Designing an antibody Fv against a bacterial S23 ribosomal protein

The surface this antibody covered on the bacterial S23 ribosomal protein was a short loop and the helix that follows it, with a proline from earlier in the chain at one edge. The loop offered a glycine, a tyrosine and a negatively charged glutamate, while the helix presented mostly polar and charged side chains.

Target sequence: MLYKKILVWGKSHQLTLEVYKLTKLFPKEELFGIVSQIRRASSSVPANIVEGNSRGTVKEYKQFLIQARGSLTETVYFLELSKDLGYIETNDFERLYNLATEVGKMLNSLII

Starting design: VH: QVQLVQSGAEVKKPGASVKVSCKASGYTFTIAFFHWVRQAPGQGLEWMGRINPKKGFTKYAPRLQDRVTMTRDTSTSTVYMELSSLRSEDTAVYYCARKDDGTDELYWGQGTTVTVSS VL: DVVMTQSPLSLPVTLGQPASISCKSSQSLVVLEGGNLLHWFQQRPGQSPRRLIYKASNRDSGVPDRFSGSGSGTDFTLKISRVEAEDVGVYYCMQNYQTPRTFGQGTRLEIK

A model of the two together, with the target as the first chain:
């Protein structure tokens, strides 16, 4: 079902866009630190979903979804680090954590 | 105990700028954010933006981002809000508020009346 | 921007009677575990605002238990079980789900 595959990609893409918006105002010294790392990790989530969807087998598809889940976990770590360093407020973290958790539940469902 | 004391009332002409200060007294070991909220006479509350006083980085309401600047002076525990290109609709009481992220406690300044008249 | 709509805008009430204020958001404010990034403020005449309720239903420190908040998603309610003279003022709902934070128009509570 193309529509169901698009749902997890759509939510992960939304997460990536929110990360880009949130980090736009981070200090310049973090441009090649947290900003670079969280943007790479978050964008890797939808990128791995797309790559898995282009593969010819269910096994390959699930391998890329596992990679997407790994990138998602990394994104959550950098969100928490950003909160603890005072770059974002707790409410910003809670909002993006909620979105990340939704993506994680979808990925887990598709991997099993 | 955290207290926030704001600078006194100001009267400005259209096109001028105003800079309101908010001095914090007391201590904290937690990360905190200062928010600025304004209230036009007889109107509701409008969030203007926030600043992390330790690192100095800011986030502004999109409606005001071209005219508002928030800064701090860590040596005096003071945050500032500057609004440029003033208009009559900027007449308001300007409040600072400090939220301690660790304790979730919220403190308010007494407010600063800014009047913009020709 | 998230639009916050309060009703009523004017609320005359008899001392000792209950009062109820509605707040509706233009989008869901739900975060994980049923949390909602919706908060209630009171502004007494001539005073700075004061937070009463955070995350829809949690009373702030020092707030009397006659104040309660409820609701989820887009529909929220502040209730005062027995209105007292000191409750006169303007009540605002506010969301910090996304930037900019936005307030409702305010509800003026007065004793009739």
């Amino acid at each position: 079902m193309l529509y169901k595959k698009i749902l997890v990609w759509g939510k992960s893409h939304q997460l990536t866009l929110e990360v880009y918006k949130l980090t736009k105002l981070f200090p310049k010294e973090e441009l090649f630190g947290i900003v670079s790392q969280i943007r790479r990790a978050s964008s890797s989530v939808p990128a791995n979903i797309v790559e898995g969807n282009s593969r010819g087998t269910v096994k390959e598809y699930k391998q890329f979804l596992i990679q997407a889940r790994g990138s998602l976990t990394e994104t959550v770590y950098f969100l928490e680090l950003s909160k603890d360093l005072g770059y974002i407020e707790t409410n910003d973290f809670e909002r993006l954590y909620n979105l990340a958790t939704e993506v994680g539940k979808m990925l887990n469902s598709l991997i099993i | 105990q955290v207290q926030l004391v704001q600078s006194g009332a100001e009267v400005k002409k259209p096109g001028a700028s105003v800079k309101v200060s908010c001095k914090a007294s007391g201590y904290t070991f937690t990360i905190a954010f200062f928010h600025w909220v304004r209230q036009a006479p007889g109107q509701g509350l409008e969030w203007m933006g926030r600043i992390n006083p330790k690192k100095g980085f800011t986030k502004y309401a999109p409606r005001l981002q071209d005219r508002v600047t928030m800064t701090r002076d860590t040596s005096t525990s003071t945050v500032y809000m500057e609004l440029s290109s003033l208009r009559s609709e900027d007449t308001a009481v300007y409040y600072c508020a400090r939220k301690d992220d660790g304790t979730d406690e919220l403190y308010w300044g007494q407010g600063t009346t800014v009047t913009v008249s020709s | 921007d998230v639009v916050m709509t309060q009703s009523p805008l004017s609320l005359p009430v008899t001392l000792g009677q209950p009062a109820s204020i509605s707040c509706k958001s233009s989008q869901s404010l739900v975060v994980l575990e049923g949390g909602n990034l919706l908060h209630w403020f009171q502004q007494r005449p001539g005073q700075s605002p004061r937070r009463l309720i955070y995350k829809a239903s949690n009373r702030d420190s020092g707030v009397p238990d006659r104040f309660s908040g409820s609701g989820s998603g887009t529909d929220f309610t502040l209730k005062i079980s027995r209105v007292e003279a000191e409750d006169v003022g303007v009540y605002y709902c506010m969301q910090n789900y996304q930037t900019p934070r936005t307030f409702g128009q305010g509800t003026r509570l007065e004793i009739k």

Residues are numbered sequentially along each chain, not by an antibody scheme. All structures and binding effects here were computed, and would need experiments to confirm them.

In the starting model, the heavy chain covered the loop. Target Glu89 was surrounded by heavy-chain Phe33, His35 and Arg50, together with light-chain Arg101. The light chain ran along the target helix from Asn91 to Thr101. Each round mutated the best design so far, called the reference, and was compared with it.

Round 1. The heavy-chain mutation R50K, in CDR-H2, was predicted to be about equivalent to the reference. Arg50 had rested against target Glu89 and formed a salt bridge with it. Lysine kept the bridge, lost the packing and added a bridge to target Asp92, while light-chain Val31 gained contact with target Arg95. Either positive side chain seemed to suit this acidic patch, and the arginine stayed.

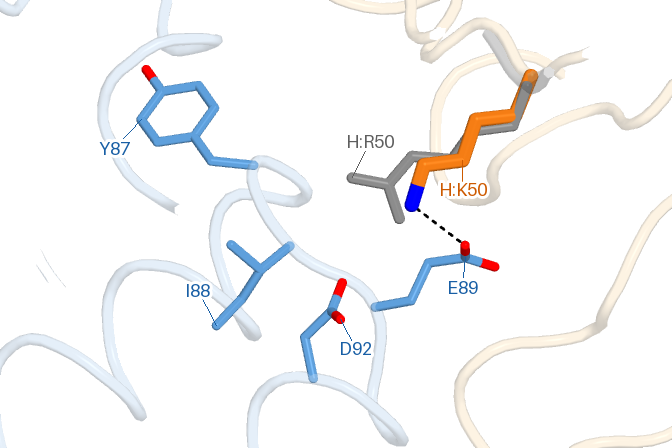
Heavy-chain R50K, with the old side chain in gray, the new one in orange and target Tyr87, Ile88, Glu89 and Asp92 in blue. These views use one predicted model apiece and draw its polar contacts as dashes; a bond that most other predictions lack is treated as absent in the text.

Round 2. The binder was changed by heavy-chain N52E, with no net effect on predicted binding. Asn52, in CDR-H2, had made a hydrogen bond to the backbone of target Gly86, whereas glutamate only grazed that residue. A new salt bridge between heavy-chain Lys59 and target Asp92 may have offset the loss. The mutation was not kept.

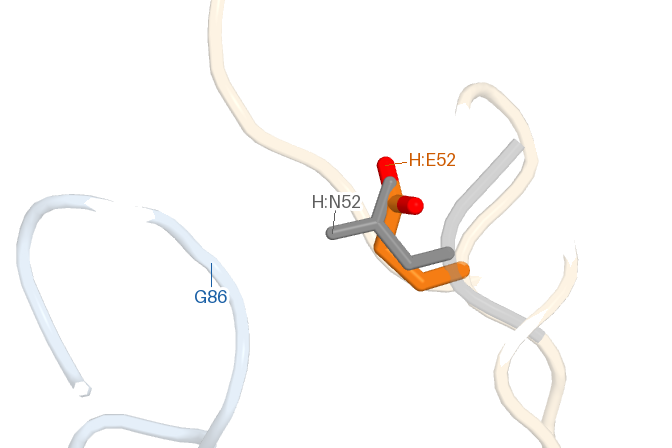
Heavy-chain N52E beside target Gly86.

Round 3. After heavy-chain F33Q and F57R, predicted affinity was greatly reduced. Phe33, in CDR-H1, had lain against target Gly86 and Glu89, and Phe57, in CDR-H2, against target Pro27 and Tyr87. The variant could not be placed reliably on the target, so its contacts were unknown. Trading aromatic rings for flexible polar side chains plausibly removed useful packing, but this round could not apportion the blame.

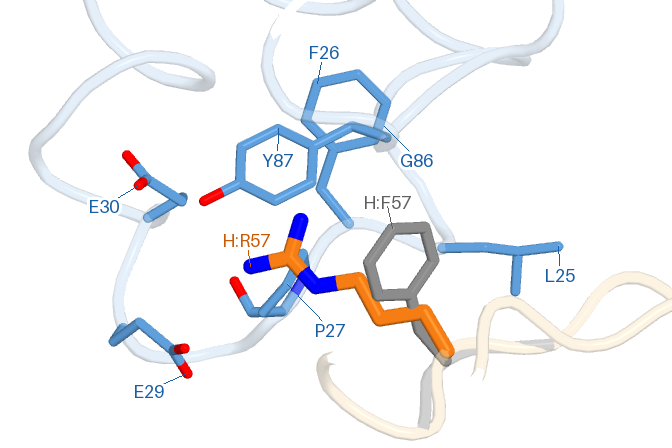
Heavy-chain F57R, with the variant overlaid on the earlier design's pose, near target Leu25, Pro27, Glu29, Glu30 and Tyr87.

Round 4. Against the target, the light-chain L32P variant was predicted to perform worse than the reference. Leu32, in CDR-L1, had packed against target Tyr97 and Thr101 and hydrogen-bonded through its backbone to target Asn98. Proline touched target Tyr97 and Asn98, but lost both the hydrogen bond and the reach to Thr101. Its ring constrains the backbone and leaves no amide hydrogen, and the combined loss may have been what hurt in this setting.

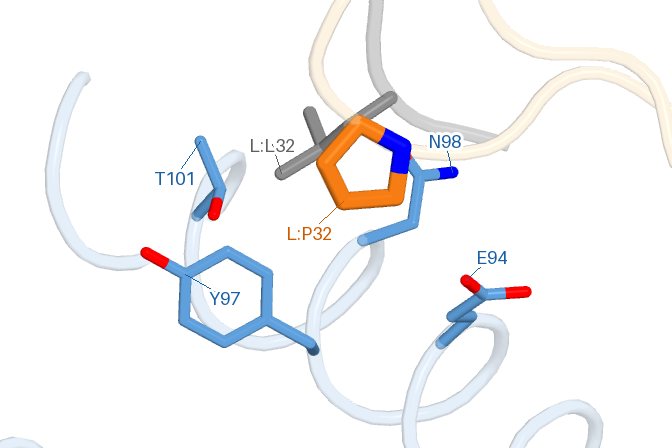
Light-chain L32P with target Glu94, Tyr97, Asn98 and Thr101.

Round 5. Heavy-chain K99D, compared with the reference, produced equivalent modelled binding. Lys99, in CDR-H3, had only brushed target Glu89, and aspartate made no consistent target contact. Nearby, heavy-chain Lys55 settled against target Tyr87 and heavy-chain Asp101 against target Glu89 and Thr90, while heavy-chain Arg50 lost its packing with Glu89. The charge reversal was probably tolerated because position 99 contributed little directly. It was not carried forward.

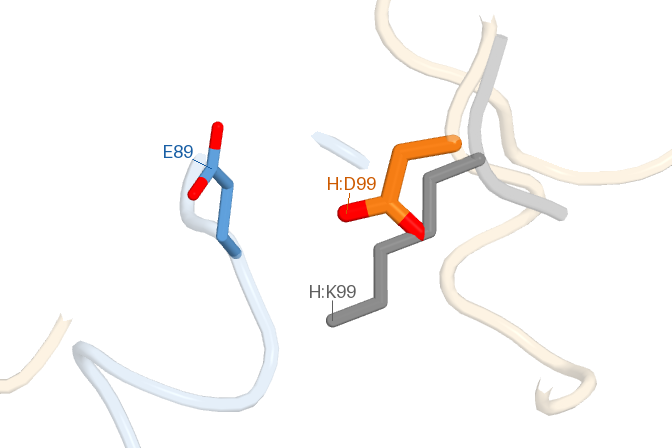
Heavy-chain K99D with target Glu89.

Round 6. Set against the reference, heavy-chain F33M came out far worse in predicted binding. The ring had covered target Gly86 and Glu89, and with methionine no dependable bound arrangement emerged. Glycine has no side chain and leaves its backbone open to a flat ring. Methionine is also hydrophobic but is narrow and flexible, which suggested that shape mattered here.

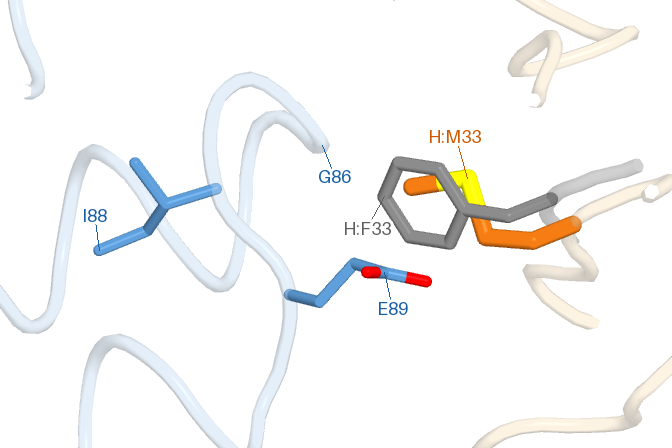
Heavy-chain F33M with target Gly86, Ile88 and Glu89.

Round 7. The binder received heavy-chain N52Y and light-chain L32K, and a severe impairment of predicted binding followed. The original residues had hydrogen-bonded to target Gly86 and Asn98 respectively, with the leucine also lying against target Tyr97 and Thr101. The new complex was too uncertain to read. Tyrosine may have crowded the loop, or lysine may have suited the leucine's site poorly, but neither was tested alone.

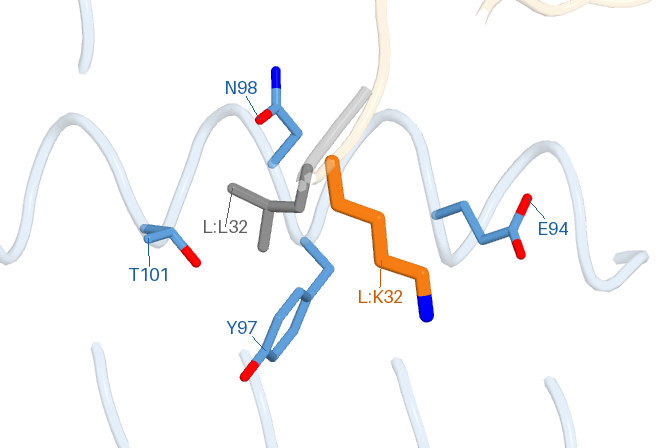
Light-chain L32K with target Glu94, Tyr97, Asn98 and Thr101.

Round 8. Computed affinity after heavy-chain F33S fell sharply. Serine is small and polar, and could hardly replace a ring spanning target Gly86 and Glu89, although the model gave no trustworthy placement to confirm this. Together with the methionine result, it pointed to a need for a broad aromatic face at this position.

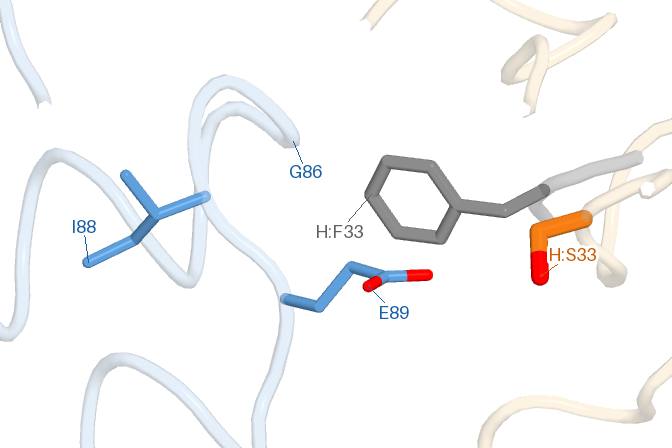
Heavy-chain F33S with target Gly86, Ile88 and Glu89.

Round 9. The variant with heavy-chain F57I and light-chain L32P performed on par with the reference in the predictions. Isoleucine preserved the contacts with target Pro27 and Tyr87, while proline again touched target Tyr97 and Asn98 without the hydrogen bond. Since L32P alone had been worse, isoleucine may have compensated, though the contacts did not show how. Neither mutation was kept.

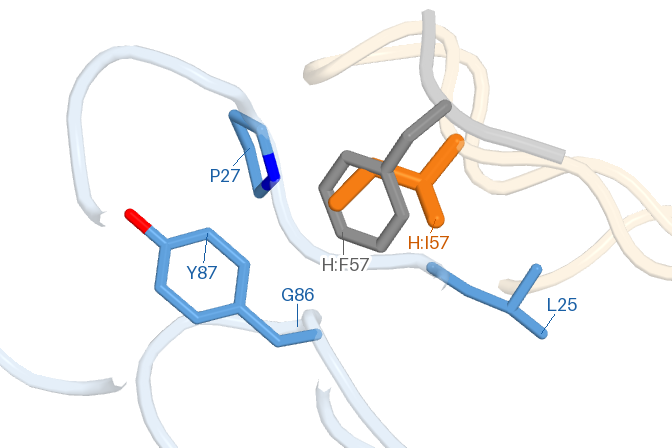
Heavy-chain F57I with target Leu25, Pro27, Gly86 and Tyr87.

Round 10. Light-chain V30I gave about the same expected binding as the reference. Both valine and isoleucine at this CDR-L1 position made only glancing contact with target Asn98, so the extra carbon probably had little to engage. Heavy-chain Arg50 lost its packing against target Glu89 at no evident cost. The reference stood.

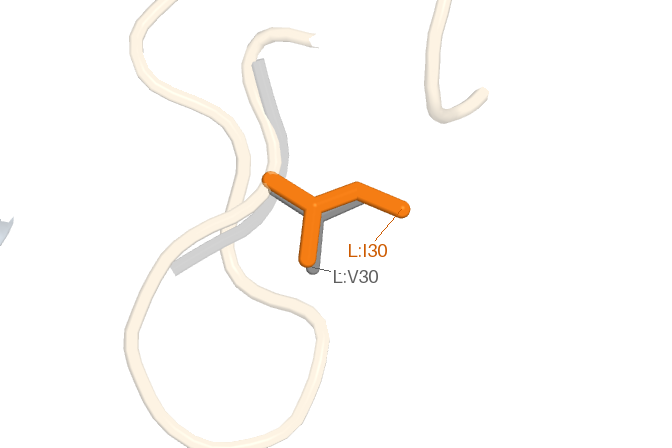
Light-chain V30I, with no target residue near enough to be drawn.

Round 11. For light-chain L32F, the computed comparison with the reference was roughly a tie. Phenylalanine retained the contacts with target Tyr97 and Thr101 and the backbone hydrogen bond to target Asn98, and now packed against Asn98 too. Light-chain Val31 also met target Arg95. The site apparently had room for a larger hydrophobic group without rewarding it, and leucine remained.

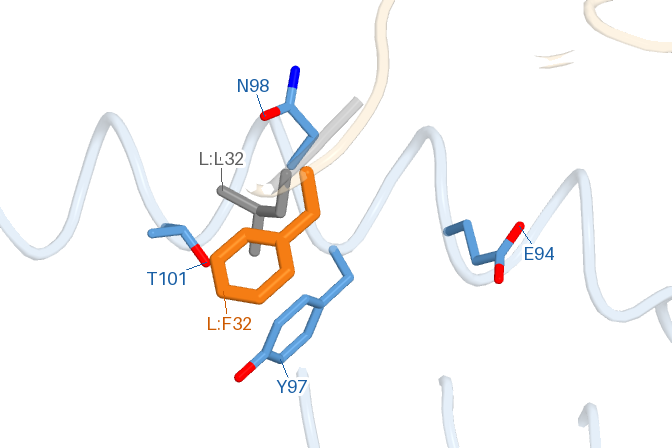
Light-chain L32F with target Glu94, Tyr97, Asn98 and Thr101.

Round 12. Changing the binder by heavy-chain F57S and light-chain Y97I badly impaired predicted binding. Heavy-chain Phe57 had covered target Pro27 and Tyr87. Light-chain Tyr97, in CDR-L3, had leaned on target Arg95 and made a backbone hydrogen bond to it. Removing both rings may have weakened separate parts of the interface, but the variant had no reliable pose and the effects could not be separated.

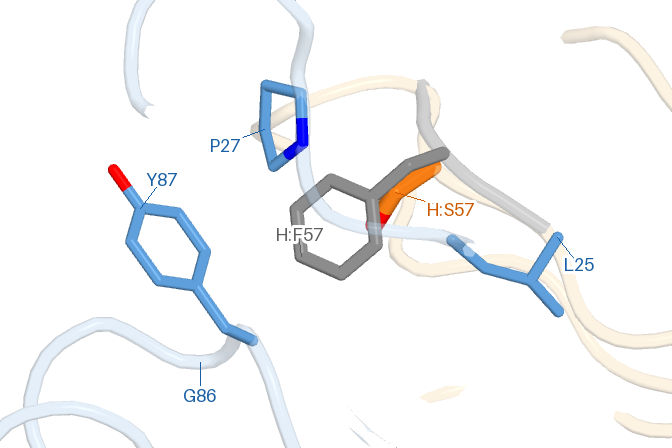
Heavy-chain F57S, with the variant overlaid on the earlier design's pose, near target Leu25, Pro27, Gly86 and Tyr87.

Round 13. With light-chain L32T and Y97D, modelled affinity was much lower. Both original residues had faced the target helix, leucine at target Tyr97, Asn98 and Thr101, and tyrosine at target Arg95. An aspartate near an arginine might have formed a salt bridge, yet no convincing complex was obtained. Lost packing along the helix was a possible cause, with either mutation or both responsible.

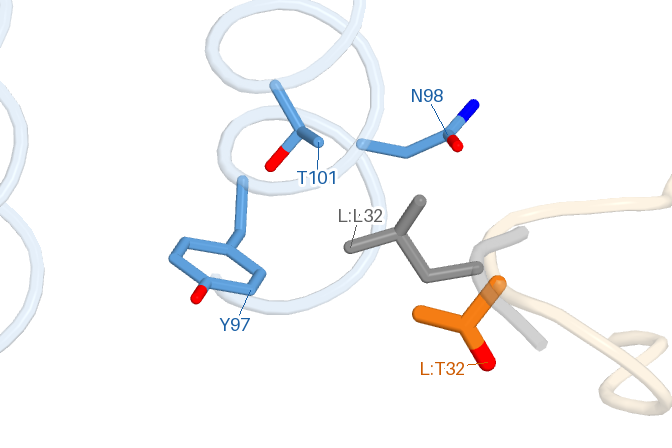
Light-chain L32T, with the variant overlaid on the earlier design's pose, near target Tyr97, Asn98 and Thr101.

Round 14. Against the target, the heavy-chain D101Q variant was predicted to perform better than the reference. Asp101, in CDR-H3, had hydrogen-bonded to target Thr90. Glutamine bonded to the backbone of target Lys83, Ile88 and Thr90 and lay against Glu89. Heavy-chain Phe33 also gained contact with target Ile88, and heavy-chain Lys55 with target Tyr87. Glutamine is longer than aspartate, can donate hydrogen bonds and brings no negative charge near Glu89, any of which may have helped. This variant became the reference.

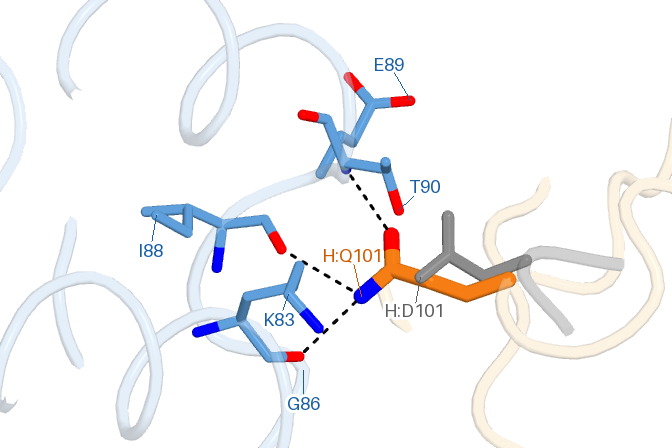
Heavy-chain D101Q with target Lys83, Gly86, Ile88, Glu89 and Thr90.

Round 15. Heavy-chain I31V and F57V, compared with the new reference, produced tighter predicted binding. Val31, in CDR-H1, touched target Gly86 as isoleucine had, and Val57 kept the contacts with target Pro27 and Tyr87. Heavy-chain Gln101 gained packing against target Thr90. The smaller side chains may have let the heavy chain settle more comfortably, but the contacts changed little and neither mutation could be credited alone. Both were carried forward.

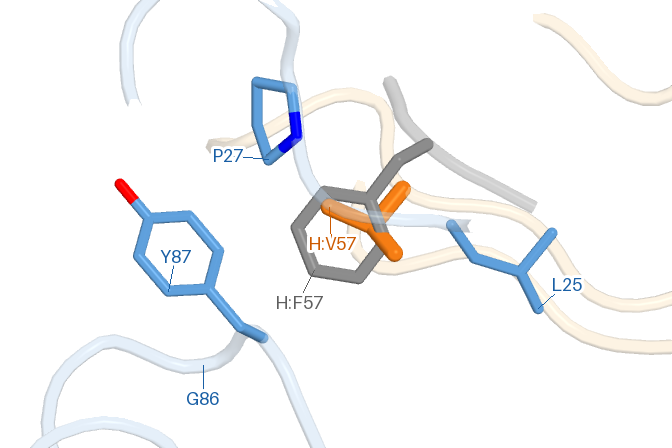
Heavy-chain F57V with target Leu25, Pro27, Gly86 and Tyr87.

Round 16. Light-chain L32A was computed to be about equivalent to the reference. In that reference, Leu32 packed against target Tyr97, Asn98 and Thr101 without its earlier hydrogen bond. Alanine no longer reached Thr101, but kept the other contacts and restored the backbone bond to Asn98, perhaps an even trade. Leucine was retained.

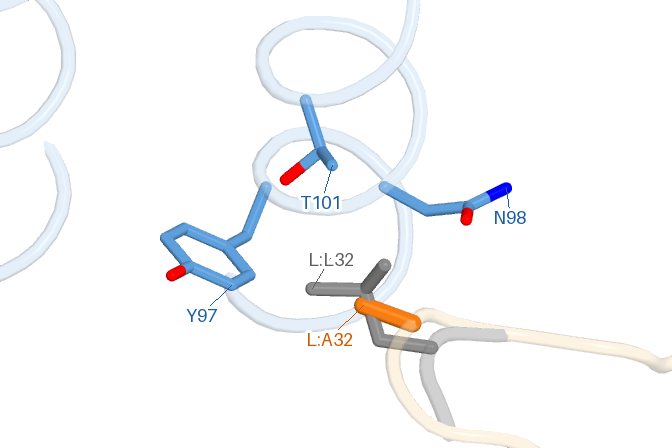
Light-chain L32A with target Tyr97, Asn98 and Thr101.

The best design overall came from round 15: VH: QVQLVQSGAEVKKPGASVKVSCKASGYTFTVAFFHWVRQAPGQGLEWMGRINPKKGVTKYAPRLQDRVTMTRDTSTSTVYMELSSLRSEDTAVYYCARKDQGTDELYWGQGTTVTVSS VL: DVVMTQSPLSLPVTLGQPASISCKSSQSLVVLEGGNLLHWFQQRPGQSPRRLIYKASNRDSGVPDRFSGSGSGTDFTLKISRVEAEDVGVYYCMQNYQTPRTFGQGTRLEIK

It carried heavy-chain I31V, F57V and D101Q with an unchanged light chain. Its interface was modelled with confidence, and its predicted binding was far better than that of the starting design.

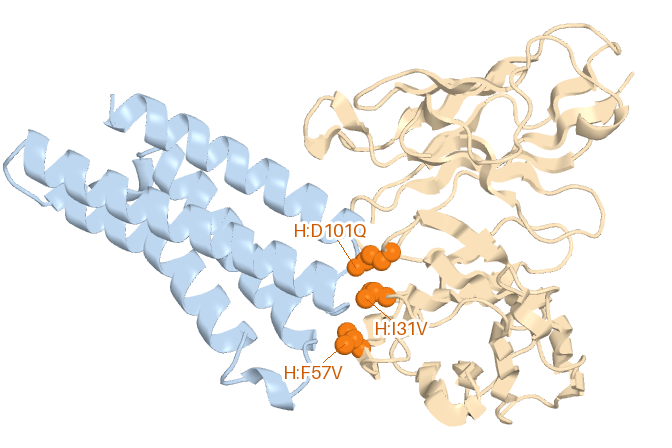
The whole final complex, with the target in pale blue, the binder in pale orange and the side chains that differ from the start as orange spheres.

The predictions favored a binder centered on the target loop from Gly86 to Glu89. Target Glu89 was held by heavy-chain His35 and by positive charges at light-chain 101 and heavy-chain 50, where lysine served as well as arginine. Heavy-chain 33 did best with its phenylalanine ring, and heavy-chain 101 with a neutral glutamine that reached the target backbone. Against target Pro27 and Tyr87, a compact hydrophobic residue at heavy-chain 57 was enough.

Along the helix, the favored design kept light-chain Leu37 and Asn96 at target Asn91 and light-chain Lys55 at target Glu94, though none of these was varied. It also kept light-chain Tyr97 against target Arg95. Light-chain 32 accepted alanine, leucine or phenylalanine, while proline alone was a setback. The clearest thing to avoid was replacing heavy-chain Phe33 with a flexible or small side chain. Polar residues at heavy-chain 57 or light-chain 32, tyrosine at heavy-chain 52 and loss of the light-chain Tyr97 ring were also disfavored, but only on the evidence of paired mutations.